Shaping a nanobody against a C-terminal sorting domain

The target is a secretion system C-terminal sorting domain-containing protein from unclassified Ignavibacteria, and the sequence used here may be a single domain of it.

Target sequence: MNNLVPSEFYLGQNYPNPFKEKTTIKYCVAYKTKVQITVYNSEGKEIEKLVDEEKNPGTYEVEFQSAVGSRQLAKGNYFYRLEAGSYSSEKKMQIIK

The site is a patch of strands with a loop beside it. The strands display aromatic Y40 and F79 alongside charged R81 and E90, while the loop contributes S42, E43 and G44. The binder is a 124-residue nanobody that approaches with its CDR2 and CDR3 loops, numbered sequentially rather than by an antibody scheme.

Starting nanobody: QVQLQESGGGLVQAGGSLKLSCTASGLTLSDRAMGWFRQIARKKREFVASINGDGSSTNYLDSVKGRFIISRDDAKNTLYLQMNSLKPEDTAVYYCAARNGFLPLKDPSEYNYWGQGTQVTVSS

Co-folded model of the target and the binder:
Amino acid sequence: MNNLVPSEFYLGQNYPNPFKEKTTIKYCVAYKTKVQITVYNSEGKEIEKLVDEEKNPGTYEVEFQSAVGSRQLAKGNYFYRLEAGSYSSEKKMQIIK
Amino acid sequence: QVQLQESGGGLVQAGGSLKLSCTASGLTLSDRAMGWFRQIARKKREFVASINGDGSSTNYLDSVKGRFIISRDDAKNTLYLQMNSLKPEDTAVYYCAARNGFLPLKDPSEYNYWGQGTQVTVSS
Repeated sequence: MNNLVPSEFYLGQNYPNPFKEKTTIKYCVAYKTKVQITVYNSEGKEIEKLVDEEKNPGTYEVEFQSAVGSRQLAKGNYFYRLEAGSYSSEKKMQIIK
Repeated sequence: QVQLQESGGGLVQAGGSLKLSCTASGLTLSDRAMGWFRQIARKKREFVASINGDGSSTNYLDSVKGRFIISRDDAKNTLYLQMNSLKPEDTAVYYCAARNGFLPLKDPSEYNYWGQGTQVTVSS
């Protein structure tokens, strides 16, 4: 595995996890393609698209917040999914008080 | 070799009940979302119910809410669908499906493994 130009797509476990207000998701892009990272609740309803754009190969991070403006997410389990070309991956994250 | 095997289908009178089972071999169902879909000839495969990877959340087609119950027993590597108050319009081939992911999505294209189907026929 290389540190600058990854040979594979990768979706990291968010850190911190669990978290109260903010968490960071690391991901890798192996070739230039449209990348989507979407957060869902446990019922499968979309909460937020964190990434929805074309990305060059590389290693990236994106931040997710439990509260944005007037929206405050309840504590509990949430999920995020990376979709890029034919690659997809899902991870669980937990919001606490 | 991965197999999902449905059982429990058959002929039942309207108002009756059936319980479908789906047992996996070659695949561990724990942490995977699973679902039931149904198909009438010449029509699209219709979502019926889904359950997330740990069983804490479920989704149902509106027309089956309150009548059908999806559940899972990961120790037996088995998915269930209890079907109560059956109606003639529930007549279909029922398919078990499993995802590589945890989320109980409704779109058939999100499911990676499929059973061969079991016929449910509800007579009036």

Every structure and outcome here is computed, and none is measured. Each variant is built on the running best and compared with it. Mutations always refer to the nanobody.

What does S57N+F102I do to the starting design? In CDR2, S57 rests on the target's S42 and hydrogen bonds to its backbone. In CDR3, F102 lies against the target's F79 and makes a backbone hydrogen bond to E90.

Prediction: The pair ranks far higher and becomes the running best. N57 hydrogen bonds to the target's N77 and touches F79, while I102 keeps the backbone bond and packs against F79, E90, K91 and K92. Nanobody residues N52 and P104 also reach F79, with P104 leaving E43, and S56 bonds to K92. Both loops seem to settle onto the strands, though this variant alone cannot divide the credit.

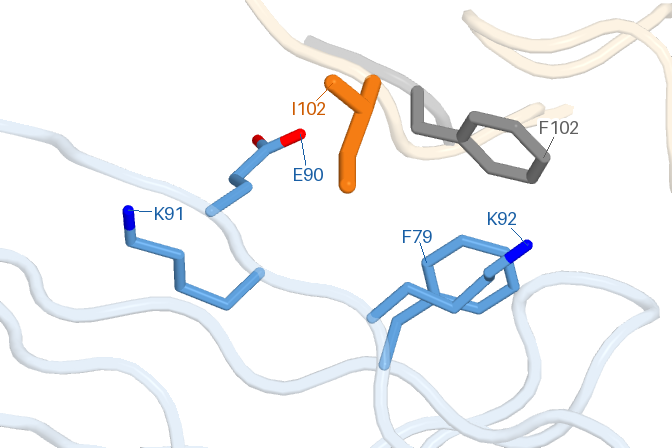
F102I beside target residues F79, E90, K91 and K92, with the old side chain gray, the new one orange and the target blue. Dashes in these pictures mark polar contacts in a single prediction; only those that persist from model to model count as bonds in the text.

How does L103K fare? L103 in CDR3 sits against the target's Y40, F79 and E90, and its backbone bonds to E90.

Prediction: Lysine is predicted to be strongly deleterious. No reliable binding pose emerges, plausibly because a charged group is costly to bury against two aromatic rings.

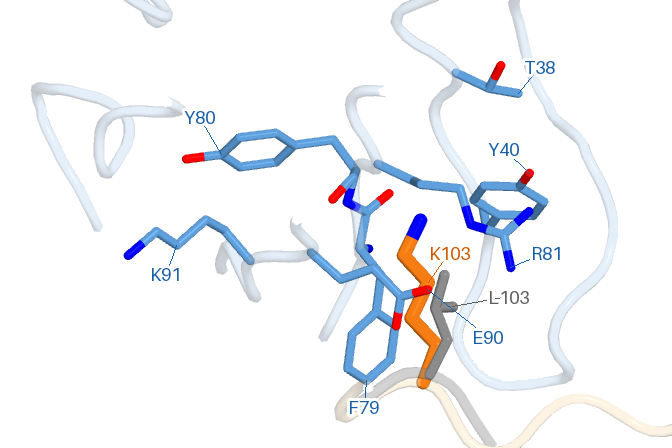
L103K laid onto the earlier design's pose, near target residues Y40, F79, R81 and E90.

What about G101Q? This CDR3 glycine only grazes the target's E90.

Prediction: Predicted affinity decreases. Q101 hydrogen bonds to the target's S88 and the backbone of E90, and rests on S89 and E90, so the contacts do not explain the loss. Perhaps the loop needs glycine's flexibility.

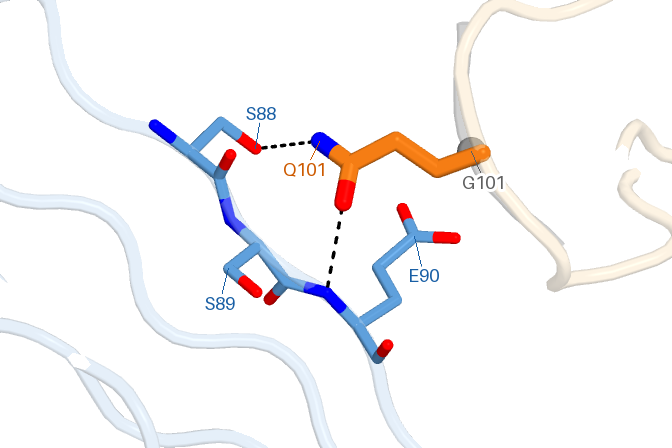
G101Q with target residues S88, S89 and E90.

What happens with L103I, which rearranges the side chain lying on the target's Y40, F79 and E90?

Prediction: Isoleucine is expected to enhance affinity, and it joins the running best. It keeps all of leucine's contacts, and the nanobody's L105 now packs against Y40. Branching next to the backbone may favor an extended loop that positions its neighbors better.

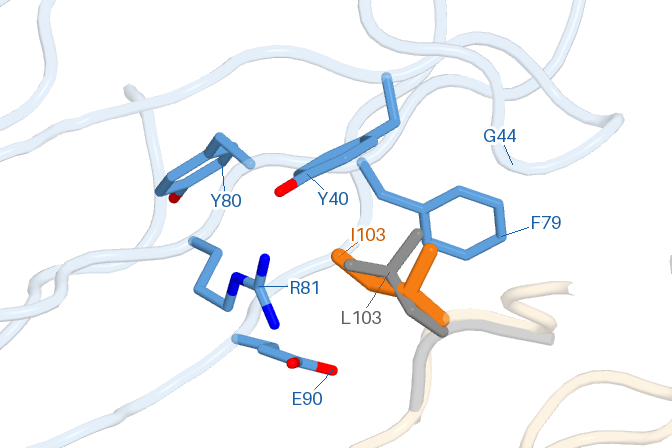
L103I among target residues Y40, F79, R81 and E90.

How does K106H+E110Y compare? Both sit in CDR3, where K106 brushes the target's E43 and E110 forms a salt bridge with R81.

Prediction: This variant is predicted to bind much worse. H106 bonds to the backbone of E43 and the nanobody's N59 to that of S42, but Y110 finds no stable partner. The lost salt bridge is a likely contributor, although both mutations remove a charge.

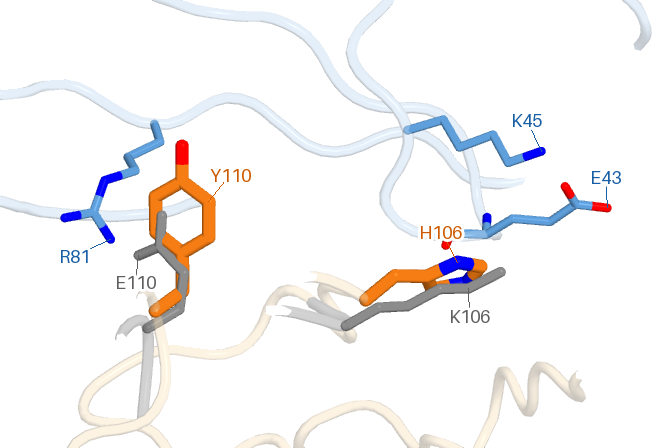
K106H+E110Y with target residues E43, K45 and R81.

What comes of R99K+I102L? R99 in CDR3 pairs with the target's E90 while lying near the like-charged R81. I102 spans F79, E90, K91 and K92.

Prediction: Predicted affinity decreases sharply. K99 has the same charged neighbors as arginine, and L102 keeps the backbone bond but loses K92. A poorer fit at 102 could be responsible, though a cost from lysine cannot be excluded.

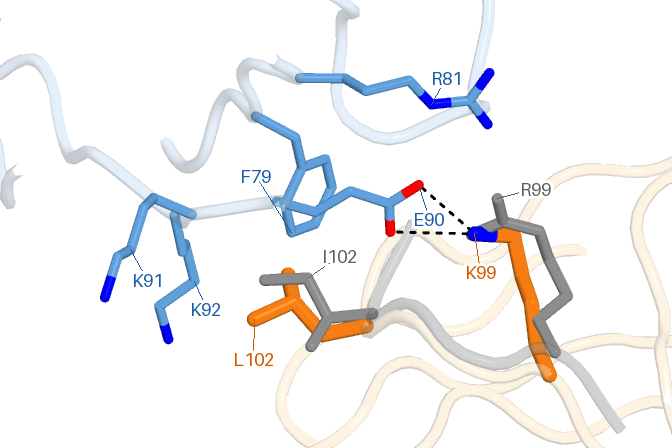
R99K+I102L with target residues F79, R81, E90, K91 and K92.

Next, what does N52W+I102P do? N52 in CDR2 touches the target's F79, and I102 combines its side-chain packing with a backbone bond to E90.

Prediction: The combination ranks far lower, with no dependable pose. Tryptophan may crowd F79, while proline restricts the backbone and has no amide hydrogen to donate. Either could disrupt the interface.

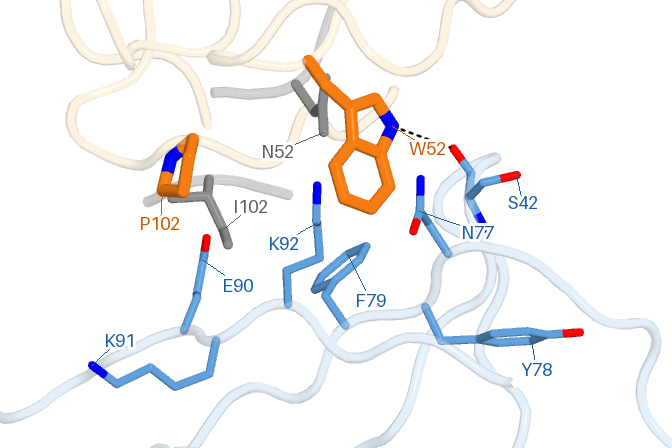
N52W+I102P near target residues N77, F79, E90, K91 and K92.

What is the effect of N59K? N59 in CDR2 leans on the target's E43 and hydrogen bonds to its backbone.

Prediction: Lysine is expected to reduce affinity. It stays against E43 but trades the backbone bond for a salt bridge. An exposed charge pair competes with water and may be worth less than a short, well-aimed hydrogen bond.

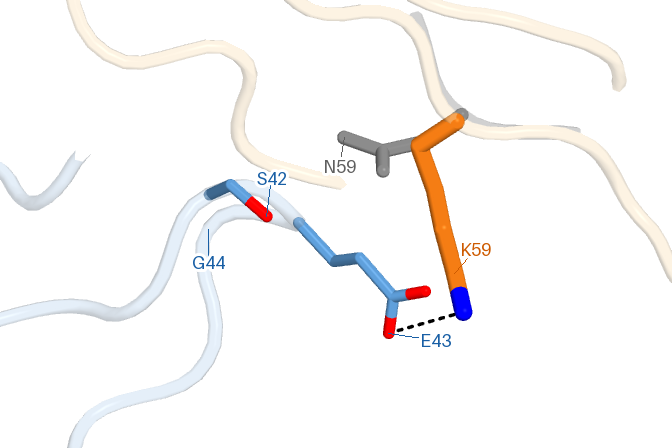
N59K beside target residues S42, E43 and G44.

How about L105N? L105 in CDR3 covers the target's Y40 and G44.

Prediction: The variant ranks lower. N105 only skims E43 and G44, although the nanobody's N59 gains a bond to the S42 backbone. A small polar side chain probably makes poor use of this partly nonpolar surface.

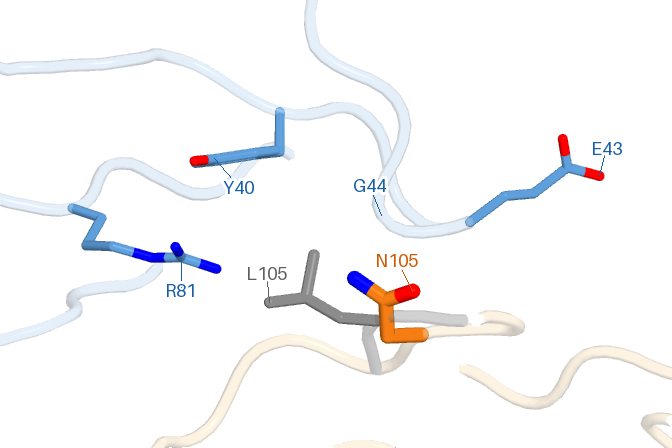
L105N with target residues Y40, E43, G44 and R81.

What does E110Y do on its own, replacing the glutamate paired with the target's R81?

Prediction: It is predicted to be deleterious. Y110 again makes no lasting contact, which suggests that the salt bridge matters. The drop is smaller than with K106H+E110Y, so K106H probably carries a cost of its own in that pair.

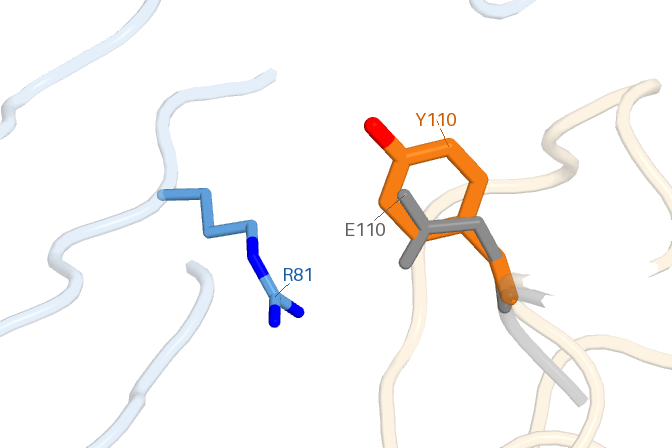
E110Y and target residue R81.

Where does N52F rank? The original asparagine rests against the target's F79.

Prediction: Phenylalanine is predicted to bind worse. F52 still touches F79, but the nanobody's S56 loses its hydrogen bond to K92. The bulky ring may nudge CDR2 out of place.

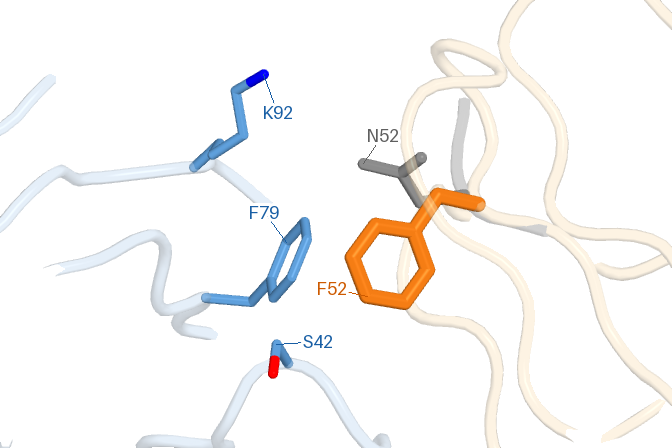
N52F with target residues S42, F79 and K92.

What follows from R32S+L105S? R32 in CDR1 has no persistent target contact, whereas L105 lies on Y40 and G44.

Prediction: Predicted affinity decreases. S32 remains out of contact and S105 merely brushes E43, while the nanobody's N59 bonds to the S42 backbone and K106 pairs with E43. The resemblance to L105N points to position 105, though R32S is not tested separately.

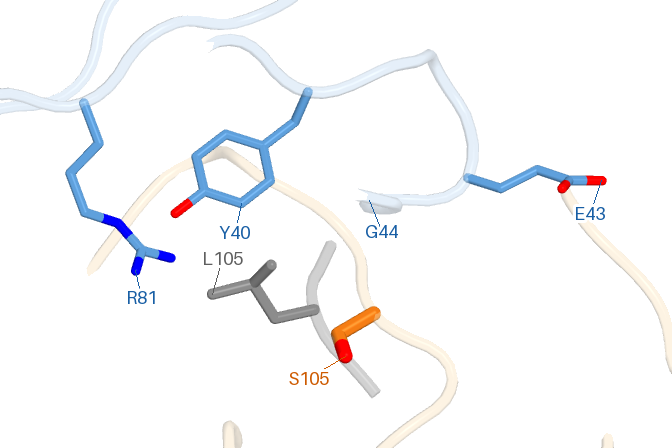
L105S with target residues Y40, E43, G44 and R81.

What does L105Y make of leucine's spot on the target's Y40 and G44?

Prediction: Tyrosine is predicted to be neutral, so leucine stays. Y105 keeps both contacts and hydrogen bonds to Y40 and R81. Elsewhere, the nanobody's N57 packs on N77, N59 bonds to the S42 backbone and K106 pairs with E43. The cost of pulling the hydroxyl out of water may cancel these gains.

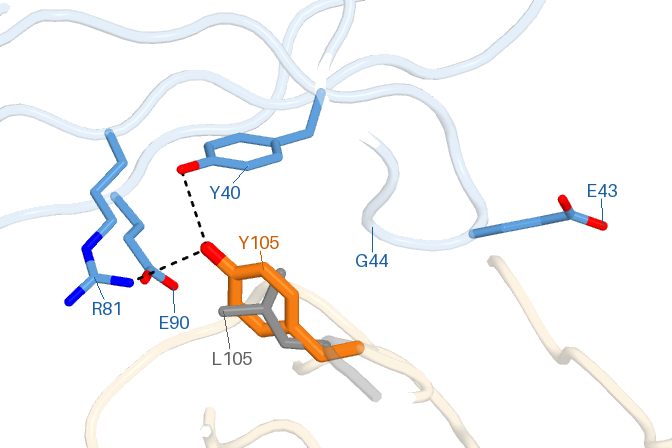
L105Y among target residues Y40, E43, G44, R81 and E90.

And L105V, which shortens the side chain covering the target's Y40 and G44?

Prediction: The ranking is essentially unchanged, and the running best stays. V105 only grazes G44 and R81, so contacts alone do not explain why it holds up. Set beside asparagine and serine, it suggests that nonpolar character matters here as well as reach.

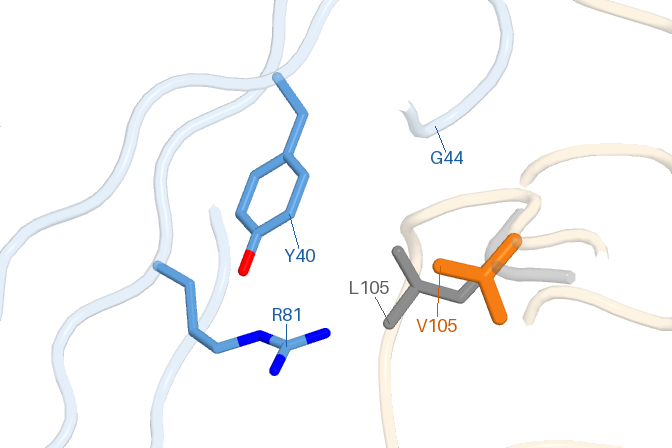
L105V near target residues Y40, G44 and R81.

How does L105F do in place of the same leucine, against the target's Y40 and G44?

Prediction: Phenylalanine is predicted to be beneficial and is carried forward. F105 packs on Y40, G44 and also R81, probably offering tyrosine's broad surface without a hydroxyl to accommodate. The N59 bond to S42 and the K106 salt bridge to E43 appear too, but they also occur in variants that bring no gain.

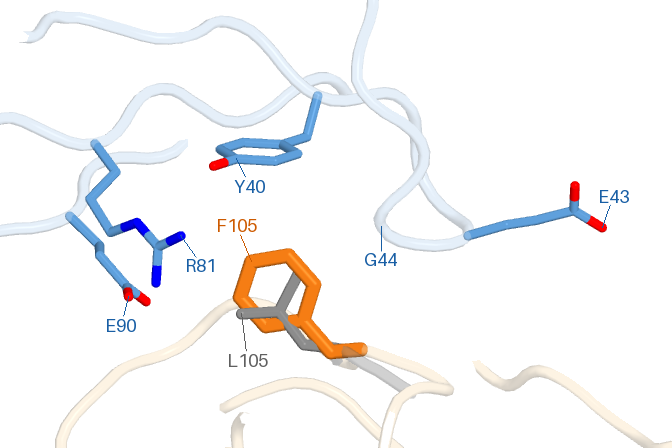
L105F among target residues Y40, E43, G44, R81 and E90.

What happens when I102F restores the starting residue? I102 contacts the target's F79, E90, K91 and K92.

Prediction: The reversion ranks far lower. F102 retains F79, K92 and the backbone bond, but no longer packs on E90 or K91. This single mutation shows that isoleucine matters in the current design, likely because its compact shape fits where a flat ring does not.

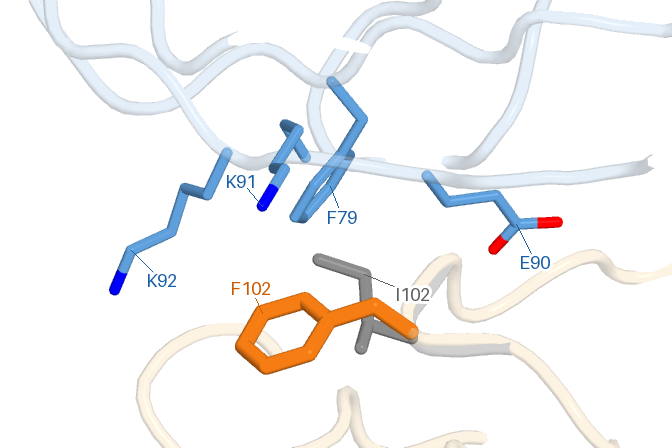
I102F with target residues F79, E90, K91 and K92.

What does I102W do among those same four target residues?

Prediction: Tryptophan is expected to reduce affinity greatly. Like phenylalanine, it keeps F79, K92 and the backbone bond while losing the packing on E90 and K91. The nanobody's N57 gains a contact with S42. Shape appears to count for more than size at 102.

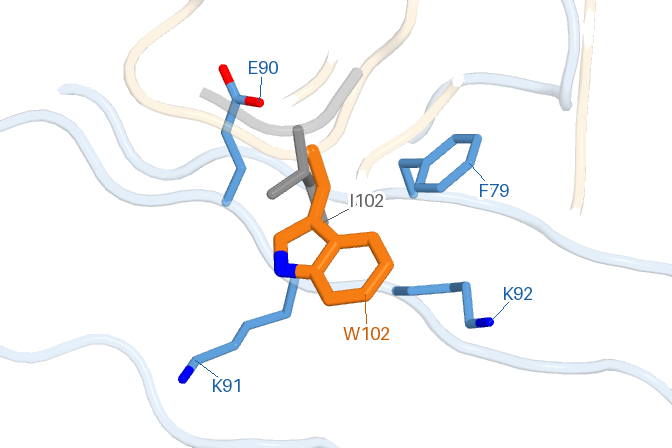
I102W with target residues F79, E90, K91 and K92.

The best design overall is S57N+F102I+L103I+L105F. It ranks far higher than the start, and its interface is predicted with confidence.

Final nanobody: QVQLQESGGGLVQAGGSLKLSCTASGLTLSDRAMGWFRQIARKKREFVASINGDGSNTNYLDSVKGRFIISRDDAKNTLYLQMNSLKPEDTAVYYCAARNGIIPFKDPSEYNYWGQGTQVTVSS

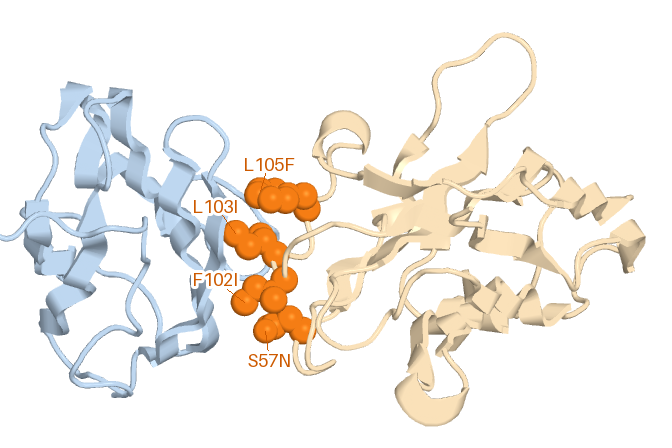
The final complex, with the target pale blue, the nanobody pale orange and side chains that differ from the start as orange spheres.

For this target, the predictions favor a nonpolar stretch of CDR3 laid across Y40 and F79, with backbone bonds to E90. Isoleucine is preferred at nanobody positions 102 and 103, and P104 adds packing on F79. Position 105 tolerates valine or tyrosine but does best with phenylalanine.

Around that core, the favored design matches the target's charges: E110 with R81, R99 with E90, K106 with E43 and D54 with K92. Of these, only E110 is tested alone. CDR2 supplies small polar side chains, with N52 against F79, S56 bonding to K92, N57 to N77 and N59 to the S42 backbone.

The predictions disfavor aromatic rings at 52 and 102, lysine at 59 and 103, small polar residues at 105, glutamine in place of G101 and losing the acid at 110. They reward well-fitted nonpolar side chains more consistently than added hydrogen bonds or salt bridges.